# Fitting a minibinder to a GntR-type protein

The site on this target, an HTH gntR-type domain-containing protein, posed a problem of mixed chemistry. Its helices displayed a patch of leucine, alanine and methionine bordered by arginines and glutamates. Covering such a patch shields nonpolar surface from water, but risks burying nearby charges without partners.

Target sequence: MQSGGPAEGQPSLEKGPAPAVGRDLFPALARHQTLEKSAYQDLRRAIVEGRFAPGERIVAASVAASAGIGRIPVMQALQRLEVDGFVRISPSKDVVVLGWAPGEIRERFMLMAALELLCLRESVGKITPELRARLRALQKEMLAARSQDDVGRAVQADGRFHHLLWEAAGLPQVMHILETLWDRGEYYRLIMHARRGGFATESLAEHDRIIDALDADNLGDAARAIEQHRLFGMKRLEETPQS

Starting minibinder: MESREEFMRLFRLLAEAAEEVAEKYVTNPEERRRFAKAVLEAMEALLRVFGVRPDDPEVRREMERFRRAFR

Computed backbone of the complex, before any changes:
Amino acid sequence: MQSGGPAEGQPSLEKGPAPAVGRDLFPALARHQTLEKSAYQDLRRAIVEGRFAPGERIVAASVAASAGIGRIPVMQALQRLEVDGFVRISPSKDVVVLGWAPGEIRERFMLMAALELLCLRESVGKITPELRARLRALQKEMLAARSQDDVGRAVQADGRFHHLLWEAAGLPQVMHILETLWDRGEYYRLIMHARRGGFATESLAEHDRIIDALDADNLGDAARAIEQHRLFGMKRLEETPQS
Amino acid sequence: MESREEFMRLFRLLAEAAEEVAEKYVTNPEERRRFAKAVLEAMEALLRVFGVRPDDPEVRREMERFRRAFR
């Protein structure tokens, strides 16, 4: 076996600037996946992080040039992103990043709450002391990122916290729906926390109530804590000016 | 089928959880209709992932029951 993926480290093929696409967008392409799957993951992350903001156009040729791959896998990734609701592809092949419509936020958060309650009920007997310790470690990471004014890192740790809870249910199909809802909302959560002066301490306290209820084996309290966390997160987002 | 049975079980659990969330937090009929629509979209996504046909008679019956609960 040669010295690892030699072709993926050749930036000399990137001749012109790609103003709509920043450098170093494609870390997943180095992980031995299909080109379409890797492009999908990298584009999805870029949209989630706001490197392509809602309403912004994605130029497939620029993405392909920046990633050092052909246009076909990029278009396949974009078509998959359209199915997942991250972009719209016009008949003329113009690609635009989609956001949530102003009236969608509330119903999306409540749908997440319902799916999370389903997961919690299916996780009875599956939430181990080891899982709870991992949740507390992510809380510490969120606090550390907050103390460093690193809203992006804090929001990523927040997502991992919730993914661990969903994963305990053992329902990969439901988890996929939750992941899509979460990722579509992450841009708005990043903006909300940044405009409120950093990762909200209320979220940390809400997470502690969830963990405390799980420690007490009180699923009713855990359900209530999850519902309140979604509700309060929704209210914080609705209170945040978009412009 | 096992896949179909698993879908129907999860459908009913999701419907129950959605009704609980709506009872606590959905305050007007317009919001209830939008929320119910979002839940049905999630149920349709589950259908596709589980490979259950949308014209399955039991699926259609349960989706109509859910819609009636939110009228």
């Amino acid at each position: 076996m040669q010295s690892g993926g030699p072709a993926e480290g050749q930036p000399s093929l990137e001749k012109g600037p790609a103003p709509a696409v920043g450098r170093d967008l494609f870390p997943a392409l180095a992980r031995h996946q299909t080109l379409e799957k890797s492009a999908y993951q990298d584009l999805r992350r870029a949209i989630v992080e706001g490197r392509f903001a809602p309403g912004e156009r994605i130029v497939a040729a620029s993405v392909a040039a920046s990633a050092g791959i052909g246009r076909i896998p990029v278009m396949q990734a974009l078509q998959r992103l359209e199915v997942d609701g991250f972009v719209r592809i016009s008949p003329s092949k113009d690609v635009v990043v989609l956001g949530w419509a102003p009236g969608e936020i509330r119903e999306r958060f409540m749908l997440m709450a319902a799916l999370e309650l389903l997961c919690l009920r299916e996780s009875v007997g599956k939430i181990t002391p080891e899982l709870r310790a991992r949740l507390r470690a992510l809380q510490k990471e969120m606090l550390a990122a907050r103390s460093q004014d690193d809203v992006g890192r804090a929001v990523q740790a927040d997502g991992r916290f919730h993914h661990l809870l969903w994963e305990a249910a053992g329902l990969p199909q439901v988890m996929h729906i939750l992941e899509t809802l979460w990722d579509r909302g992450e841009y708005y959560r990043l903006i909300m926390h940044a405009r409120r002066g950093g990762f909200a301490t209320e979220s940390l306290a809400e997470h502690d109530r969830i963990i405390d209820a799980l420690d007490a084996d009180n699923l009713g309290d855990a359900a209530r804590a999850i519902e309140q966390h979604r509700l309060f997160g929704m209210k914080r987002l609705e209170e945040t000016p978009q412009s | 089928m096992e896949s179909r049975e698993e879908f129907m079980r999860l459908f009913r659990l999701l419907a129950e959880a959605a009704e609980e969330v709506a009872e606590k937090y959905v305050t007007n009929p317009e919001e209830r209709r939008r929320f119910a629509k979002a839940v049905l979209e999630a149920m349709e996504a589950l259908l596709r992932v589980f490979g259950v046909r949308p014209d399955d008679p039991e699926v259609r019956r349960e989706m109509e029951r859910f819609r009636r609960a939110f009228r």

The structures and binding effects described here were all computed, and would need to be confirmed by experiment. Each mutant was made from, and compared with, the best design so far, called the working design. The binder had 71 residues, so every residue numbered above 71 belongs to the target.

## Helix 1 and its neighbours

The first mutant, A18→S, changed a binder alanine in helix 1 that only grazed target A114. Predicted binding was weaker, and the swap was dropped. Serine made the same marginal contact, so the contacts offered no explanation.

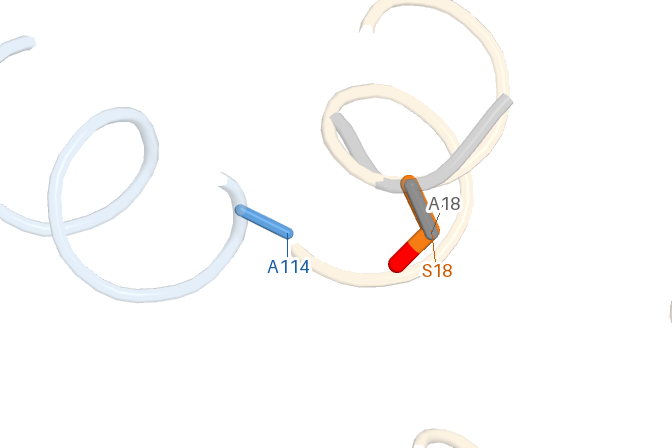
A18→S beside target A114, with the old side chain in gray, the new one in orange and the target in blue. Each close-up shows one of several predicted models, with close polar atoms joined by dashes; only those that persist from model to model count as bonds in the text.

E16→Q/A17→E/K24→R altered more of helix 1. E16 had no steady partner, A17 rested on target A114 and L117, and K24 formed a salt bridge with E227. Computed binding went down. The mutant could not be placed reliably on the target, but a carboxylate facing nonpolar residues at position 17 was a plausible cause.

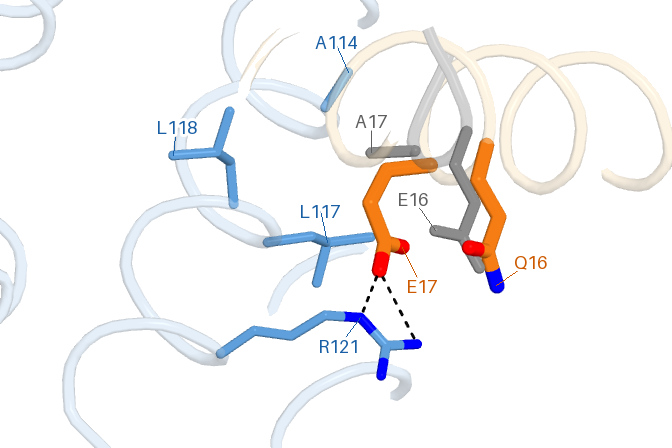
A17→E and E16→Q near target A114, L117, L118 and R121.

A18→L/E20→K/E31→F/A38→V spanned helices 1 and 2. The alanines brushed A114 and L111, while E20 and E31 paired with target R121 and R106. The result was a large predicted loss. No dependable pose emerged, though removing both acidic partners and setting a lysine near R121 probably contributed.

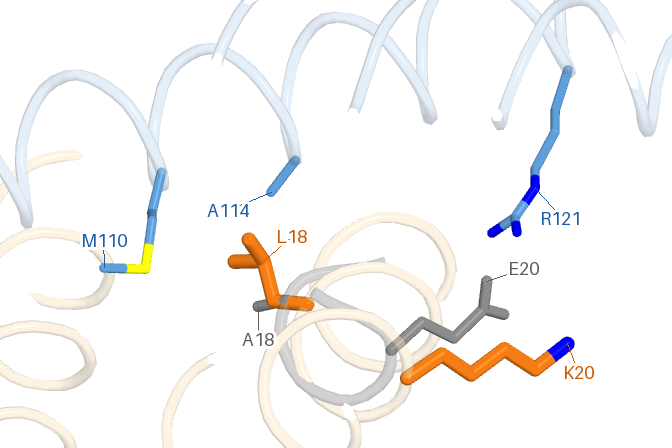
E20→K and A18→L laid onto the earlier design's pose, with target M110, A114 and R121.

Next came A17→I/K24→L/V26→L/F35→Y. A17 lay against A114 and L117, K24 paired with E227, and both V26 in the loop and F35 in helix 2 touched M110. Predicted binding was stronger, and this mutant became the working design. I17 extended its reach to L118 and R121, L26 added R106, and Y35 added E107, while L24 gave up the salt bridge. Broader packing probably outweighed that sacrifice and some lost contact nearby, although no single swap could be credited.

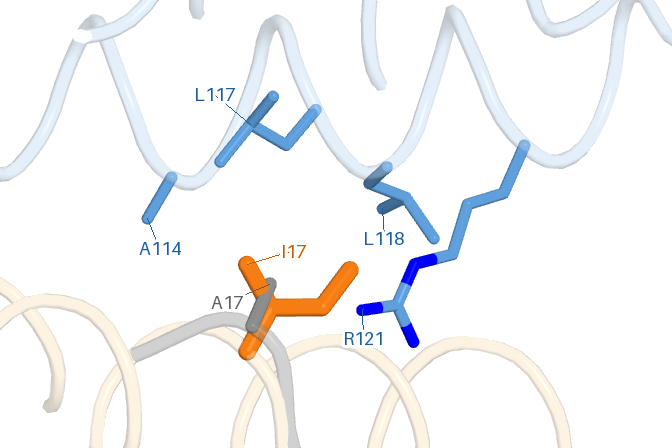
A17→I among target A114, L117, L118 and R121.

## Helix 2 and the connecting loop

Y35→S/V39→I/E41→Q/R48→D was confined to helix 2. Y35 covered target E107 and M110, whereas the other three only skimmed L111, R108 and V83, respectively. The set was predicted to destabilize the complex greatly. With no trustworthy structure to inspect, the lost aromatic ring over M110 was only a suspect.

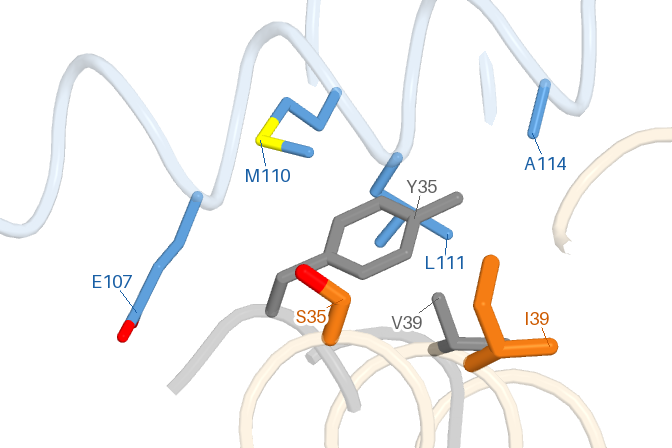
Y35→S and V39→I with target E107, M110, L111 and A114.

L26→R replaced the loop leucine that leaned on target R106 and M110. Computed binding fell sharply. The arginine found no steady contact, and the binder's neighbouring Y25 lost its hydrogen bond and packing with E227. A positive charge was probably unwelcome beside R106 and a poor cover for methionine.

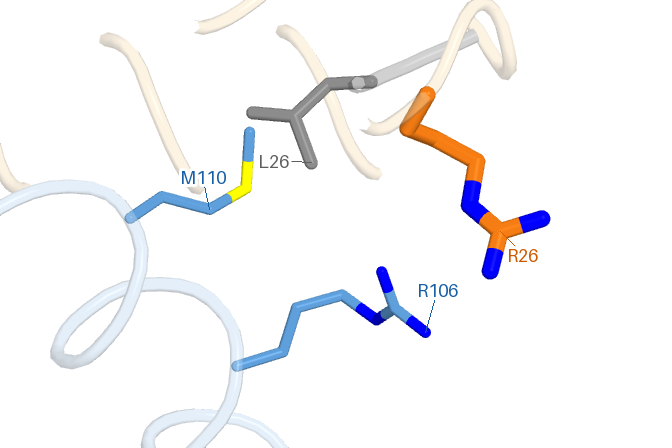
L26→R beside target R106 and M110.

## The patch around target A114

A18→S was now made in the working design, where the alanine still lay at the fringe of A114. This time it brought a predicted gain and was kept. Serine hardly touched A114 either, leaving the reason unclear. The same swap had lost in the starting sequence, so its result in one background was no sure guide to another.

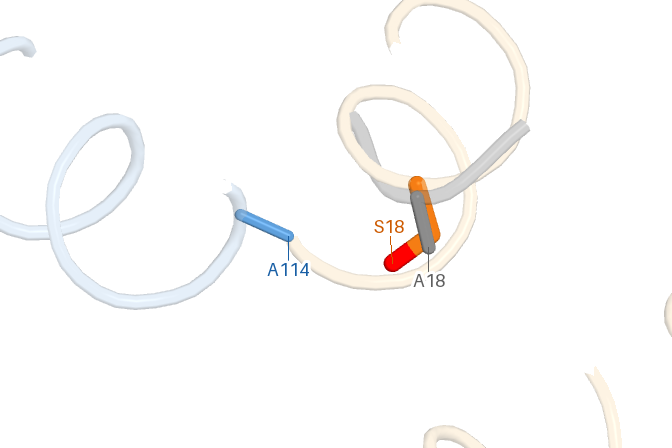
A18→S next to target A114.

L14→F put a ring in place of a helix 1 leucine that sat on A114 and L115. The mutant was inferior by the score. Phenylalanine kept both partners and added L111 and L118, so touching more residues was not enough. The rigid ring may have fitted less comfortably.

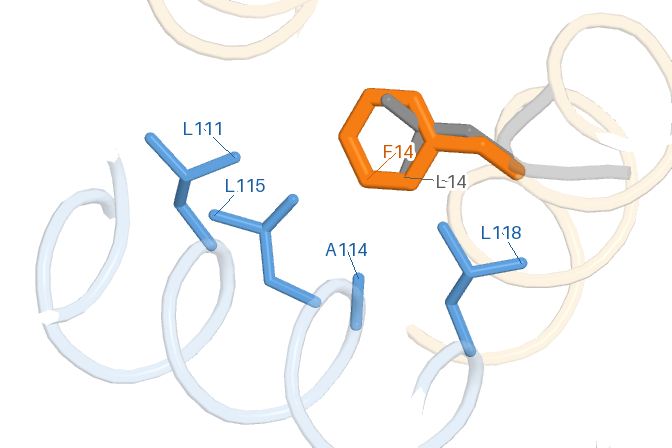
L14→F with target L111, A114, L115 and L118.

I17→V trimmed one carbon from the side chain lying across A114, L117 and L118. Predicted binding was much weaker. Valine touched A114, L117 and R121 but missed L118. Elsewhere, binder L14 lost A114 and Y25 lost M110, although L13 gained E122. Isoleucine seemed to fill this spot in a way that also seated its neighbours.

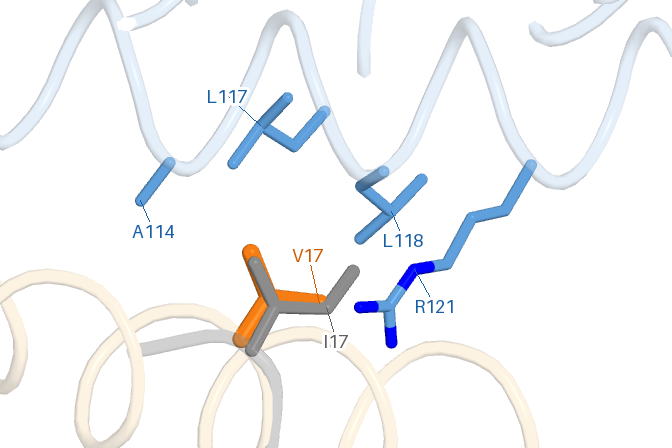
I17→V against target A114, L117, L118 and R121.

## The rim of the site

R9→F/L13→A/A38→I/L46→V changed both contacting helices. R9 had a salt bridge to target E122, L13 lay on L118 and R121, A38 grazed R108 and L111, and L46 met Q173 and I177. A large predicted loss followed. The binding mode was unresolved, but removing a charge pair while shortening two packing leucines could have accounted for it.

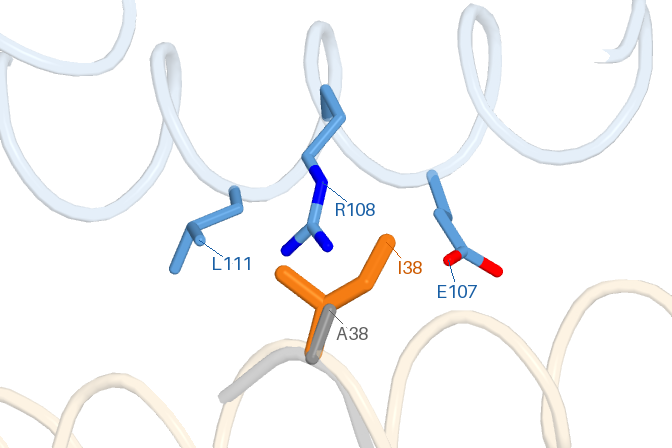
A38→I laid onto the earlier design's pose, near target E107, R108 and L111.

L13→E changed only the leucine resting on L118 and R121. It was predicted to destabilize the complex. Glutamate still touched L118, but formed no salt bridge with R121 and sat close to E122. Repulsion and reduced nonpolar cover were likely costs, even though binder E6 no longer lay near that same negative charge.

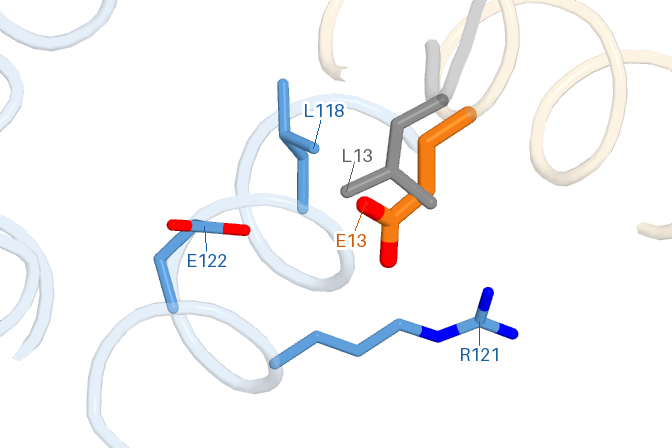
L13→E with target L118, R121 and E122.

In Y25→H/L26→M/A45→M, the outgoing tyrosine touched M110, E227 and L231 and hydrogen-bonded to E227. L26 only brushed M110 in this model, and A45 met I177. Computed binding went down. H25 kept the E227 bond and made a backbone hydrogen bond to R106 but lost L231, while the methionines settled on M110 and I177. The smaller ring may have been responsible, though it was not tested alone.

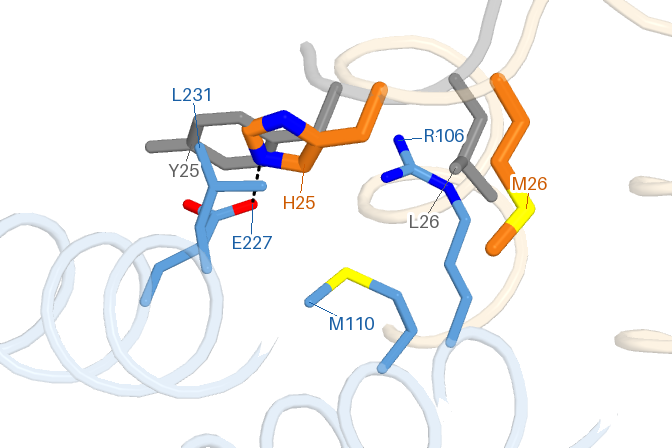
Y25→H and L26→M among target R106, M110, E227 and L231.

L26→D placed an acid in the loop, where leucine had been in light contact with M110. By the score, this mutant was far inferior. It had no reliable pose. Since both charges had now fared badly here, the position probably needed nonpolar character, perhaps partly to shape the loop.

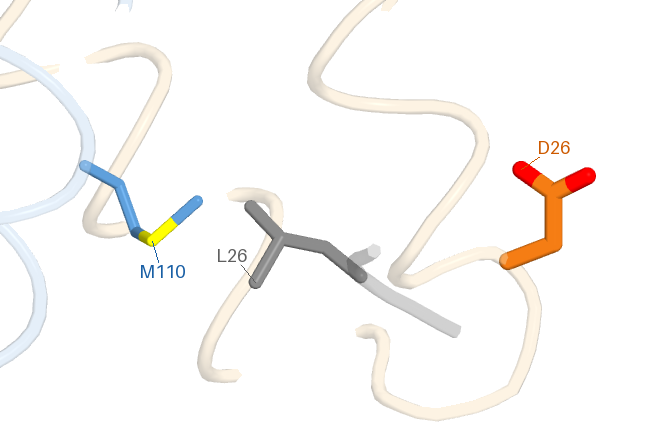
L26→D laid onto the earlier design's pose, beside target M110.

## Across both helical faces

V21→L/E31→D/V49→R touched three separate regions. V21 sat on target M110 and A114, E31 paired with R106, and V49 lay against Q173. Computed binding went up, and all three swaps entered the working design. L21 traded M110 for A113, L117 and E227 while keeping A114, and D31 preserved the salt bridge. R49 retained Q173 and added packing and a hydrogen bond with H176, and binder E16 gained a salt bridge to R121. Fuller packing and new polar links may both have helped.

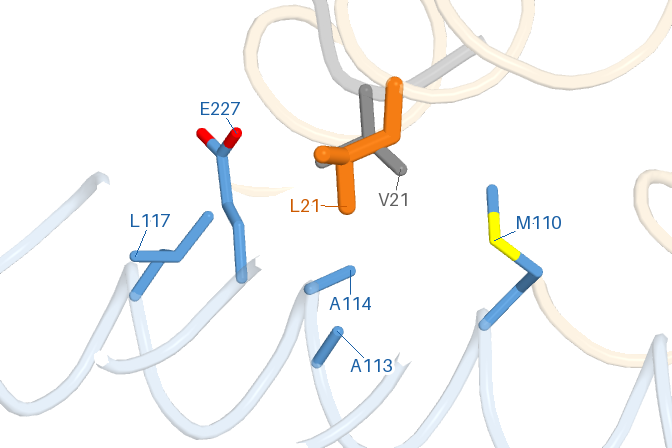
V21→L with target M110, A113, A114, L117 and E227.

I17→E/R34→V/A45→I/L46→F followed. I17 spanned A114, L117, L118 and R121, R34 leaned on E107, A45 touched I177, and L46 covered Q173, V174 and I177. Predicted binding was far weaker. V34 and I45 kept their partners, but F46 lost Q173. E17 lost L118 and paired with R121, while binder E16 and E20 both lost their bridges to that arginine. The new charge pair apparently displaced existing ones and cost nonpolar packing as well.

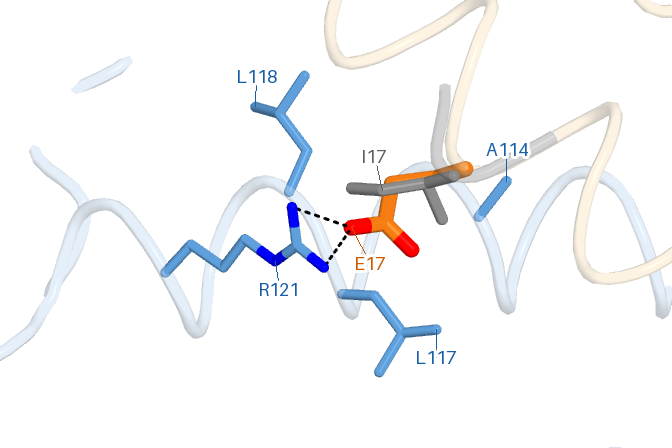
I17→E facing target A114, L117, L118 and R121.

L10→S/I17→W/R49→Y replaced the same central isoleucine, along with a leucine touching E122 and L171 and the arginine bonded to H176. The predicted loss was large. No clear binding arrangement was found. Tryptophan may have been too bulky for its place, but the other swaps also removed side chains with established contacts.

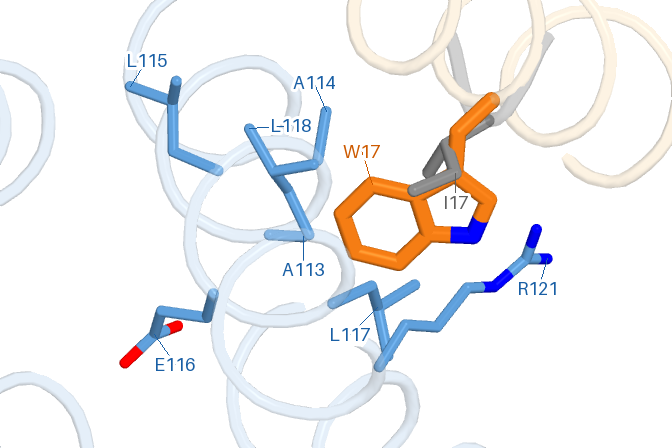
I17→W laid onto the earlier design's pose, with target residues including A114, L117, L118 and R121.

I17→L/L21→F/L46→K/R49→L altered two clusters. Binder I17 and L21 shared target A114 and L117, while L46 lay on Q173, V174 and I177 and R49 engaged Q173 and H176. Computed binding dropped steeply. The pose was too uncertain to read. Crowding in helix 1, a lysine facing nonpolar residues and removal of the H176 bond were all possible reasons.

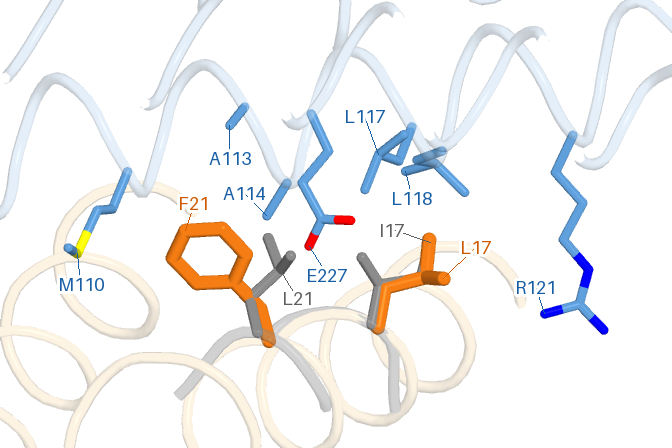
L21→F and I17→L near target M110, A113, A114, L117, L118, R121 and E227.

L14→F/R34→I/A38→G/F50→Y changed the leucine on A114 and L115, two residues touching E107, and the phenylalanine on Q173. Predicted binding was essentially unchanged, and the working design stayed as it was. F14 again added L111 and L118, I34 and Y50 kept their partners, and G38 only grazed L111. Binder R49 gained a hydrogen bond to Q173 and contact with I177, while E16 lost its salt bridge and L46 lost Q173. Since L14→F alone had been a loss earlier, the accompanying swaps or the newer background may have offset it.

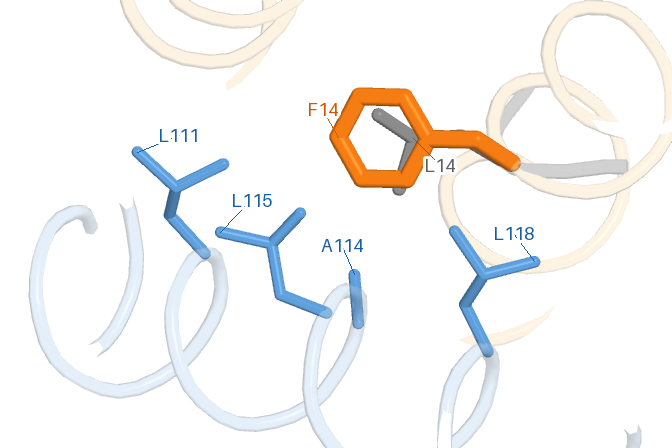
L14→F among target L111, A114, L115 and L118.

## The interface as a whole

The best design carried A17→I/A18→S/V21→L/K24→L/V26→L/E31→D/F35→Y/V49→R. Its predicted binding was far stronger than that of the starting minibinder, and its interface was modelled with confidence.

Final sequence: MESREEFMRLFRLLAEISEELAELYLTNPEDRRRYAKAVLEAMEALLRRFGVRPDDPEVRREMERFRRAFR

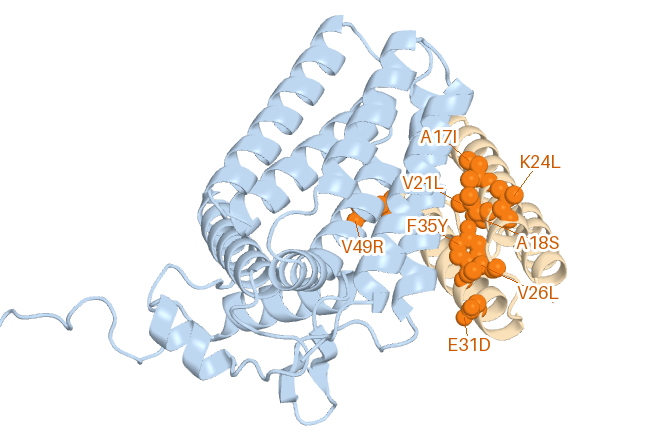
The final complex, with the target in pale blue, the binder in pale orange and side chains that differ from the start as orange spheres.

The predictions favored a closely fitted nonpolar face on helix 1, with binder L13, L14, I17 and L21 covering the target patch from A113 to L118. Single swaps supported isoleucine over valine at 17, leucine over phenylalanine at 14, and leucine over glutamate at 13. Around target M110, the favored arrangement was an uncharged leucine at 26 with aromatic rings at 25 and 35. Serine at 18 was preferred only in the later background, for no visible reason.

At the rim, the best model paired binder R9 with target E122, E16 and E20 with R121, and D31 with R106. Helix 2 laid A42 on L111, A45 and L46 on I177, and R49 against Q173 and H176, though none of these positions was tested alone. The predictions argued against charges at 17 and 26, against assuming that extra bulk or contact meant a better fit, and, more tentatively, against removing the acidic partners of the target's arginines.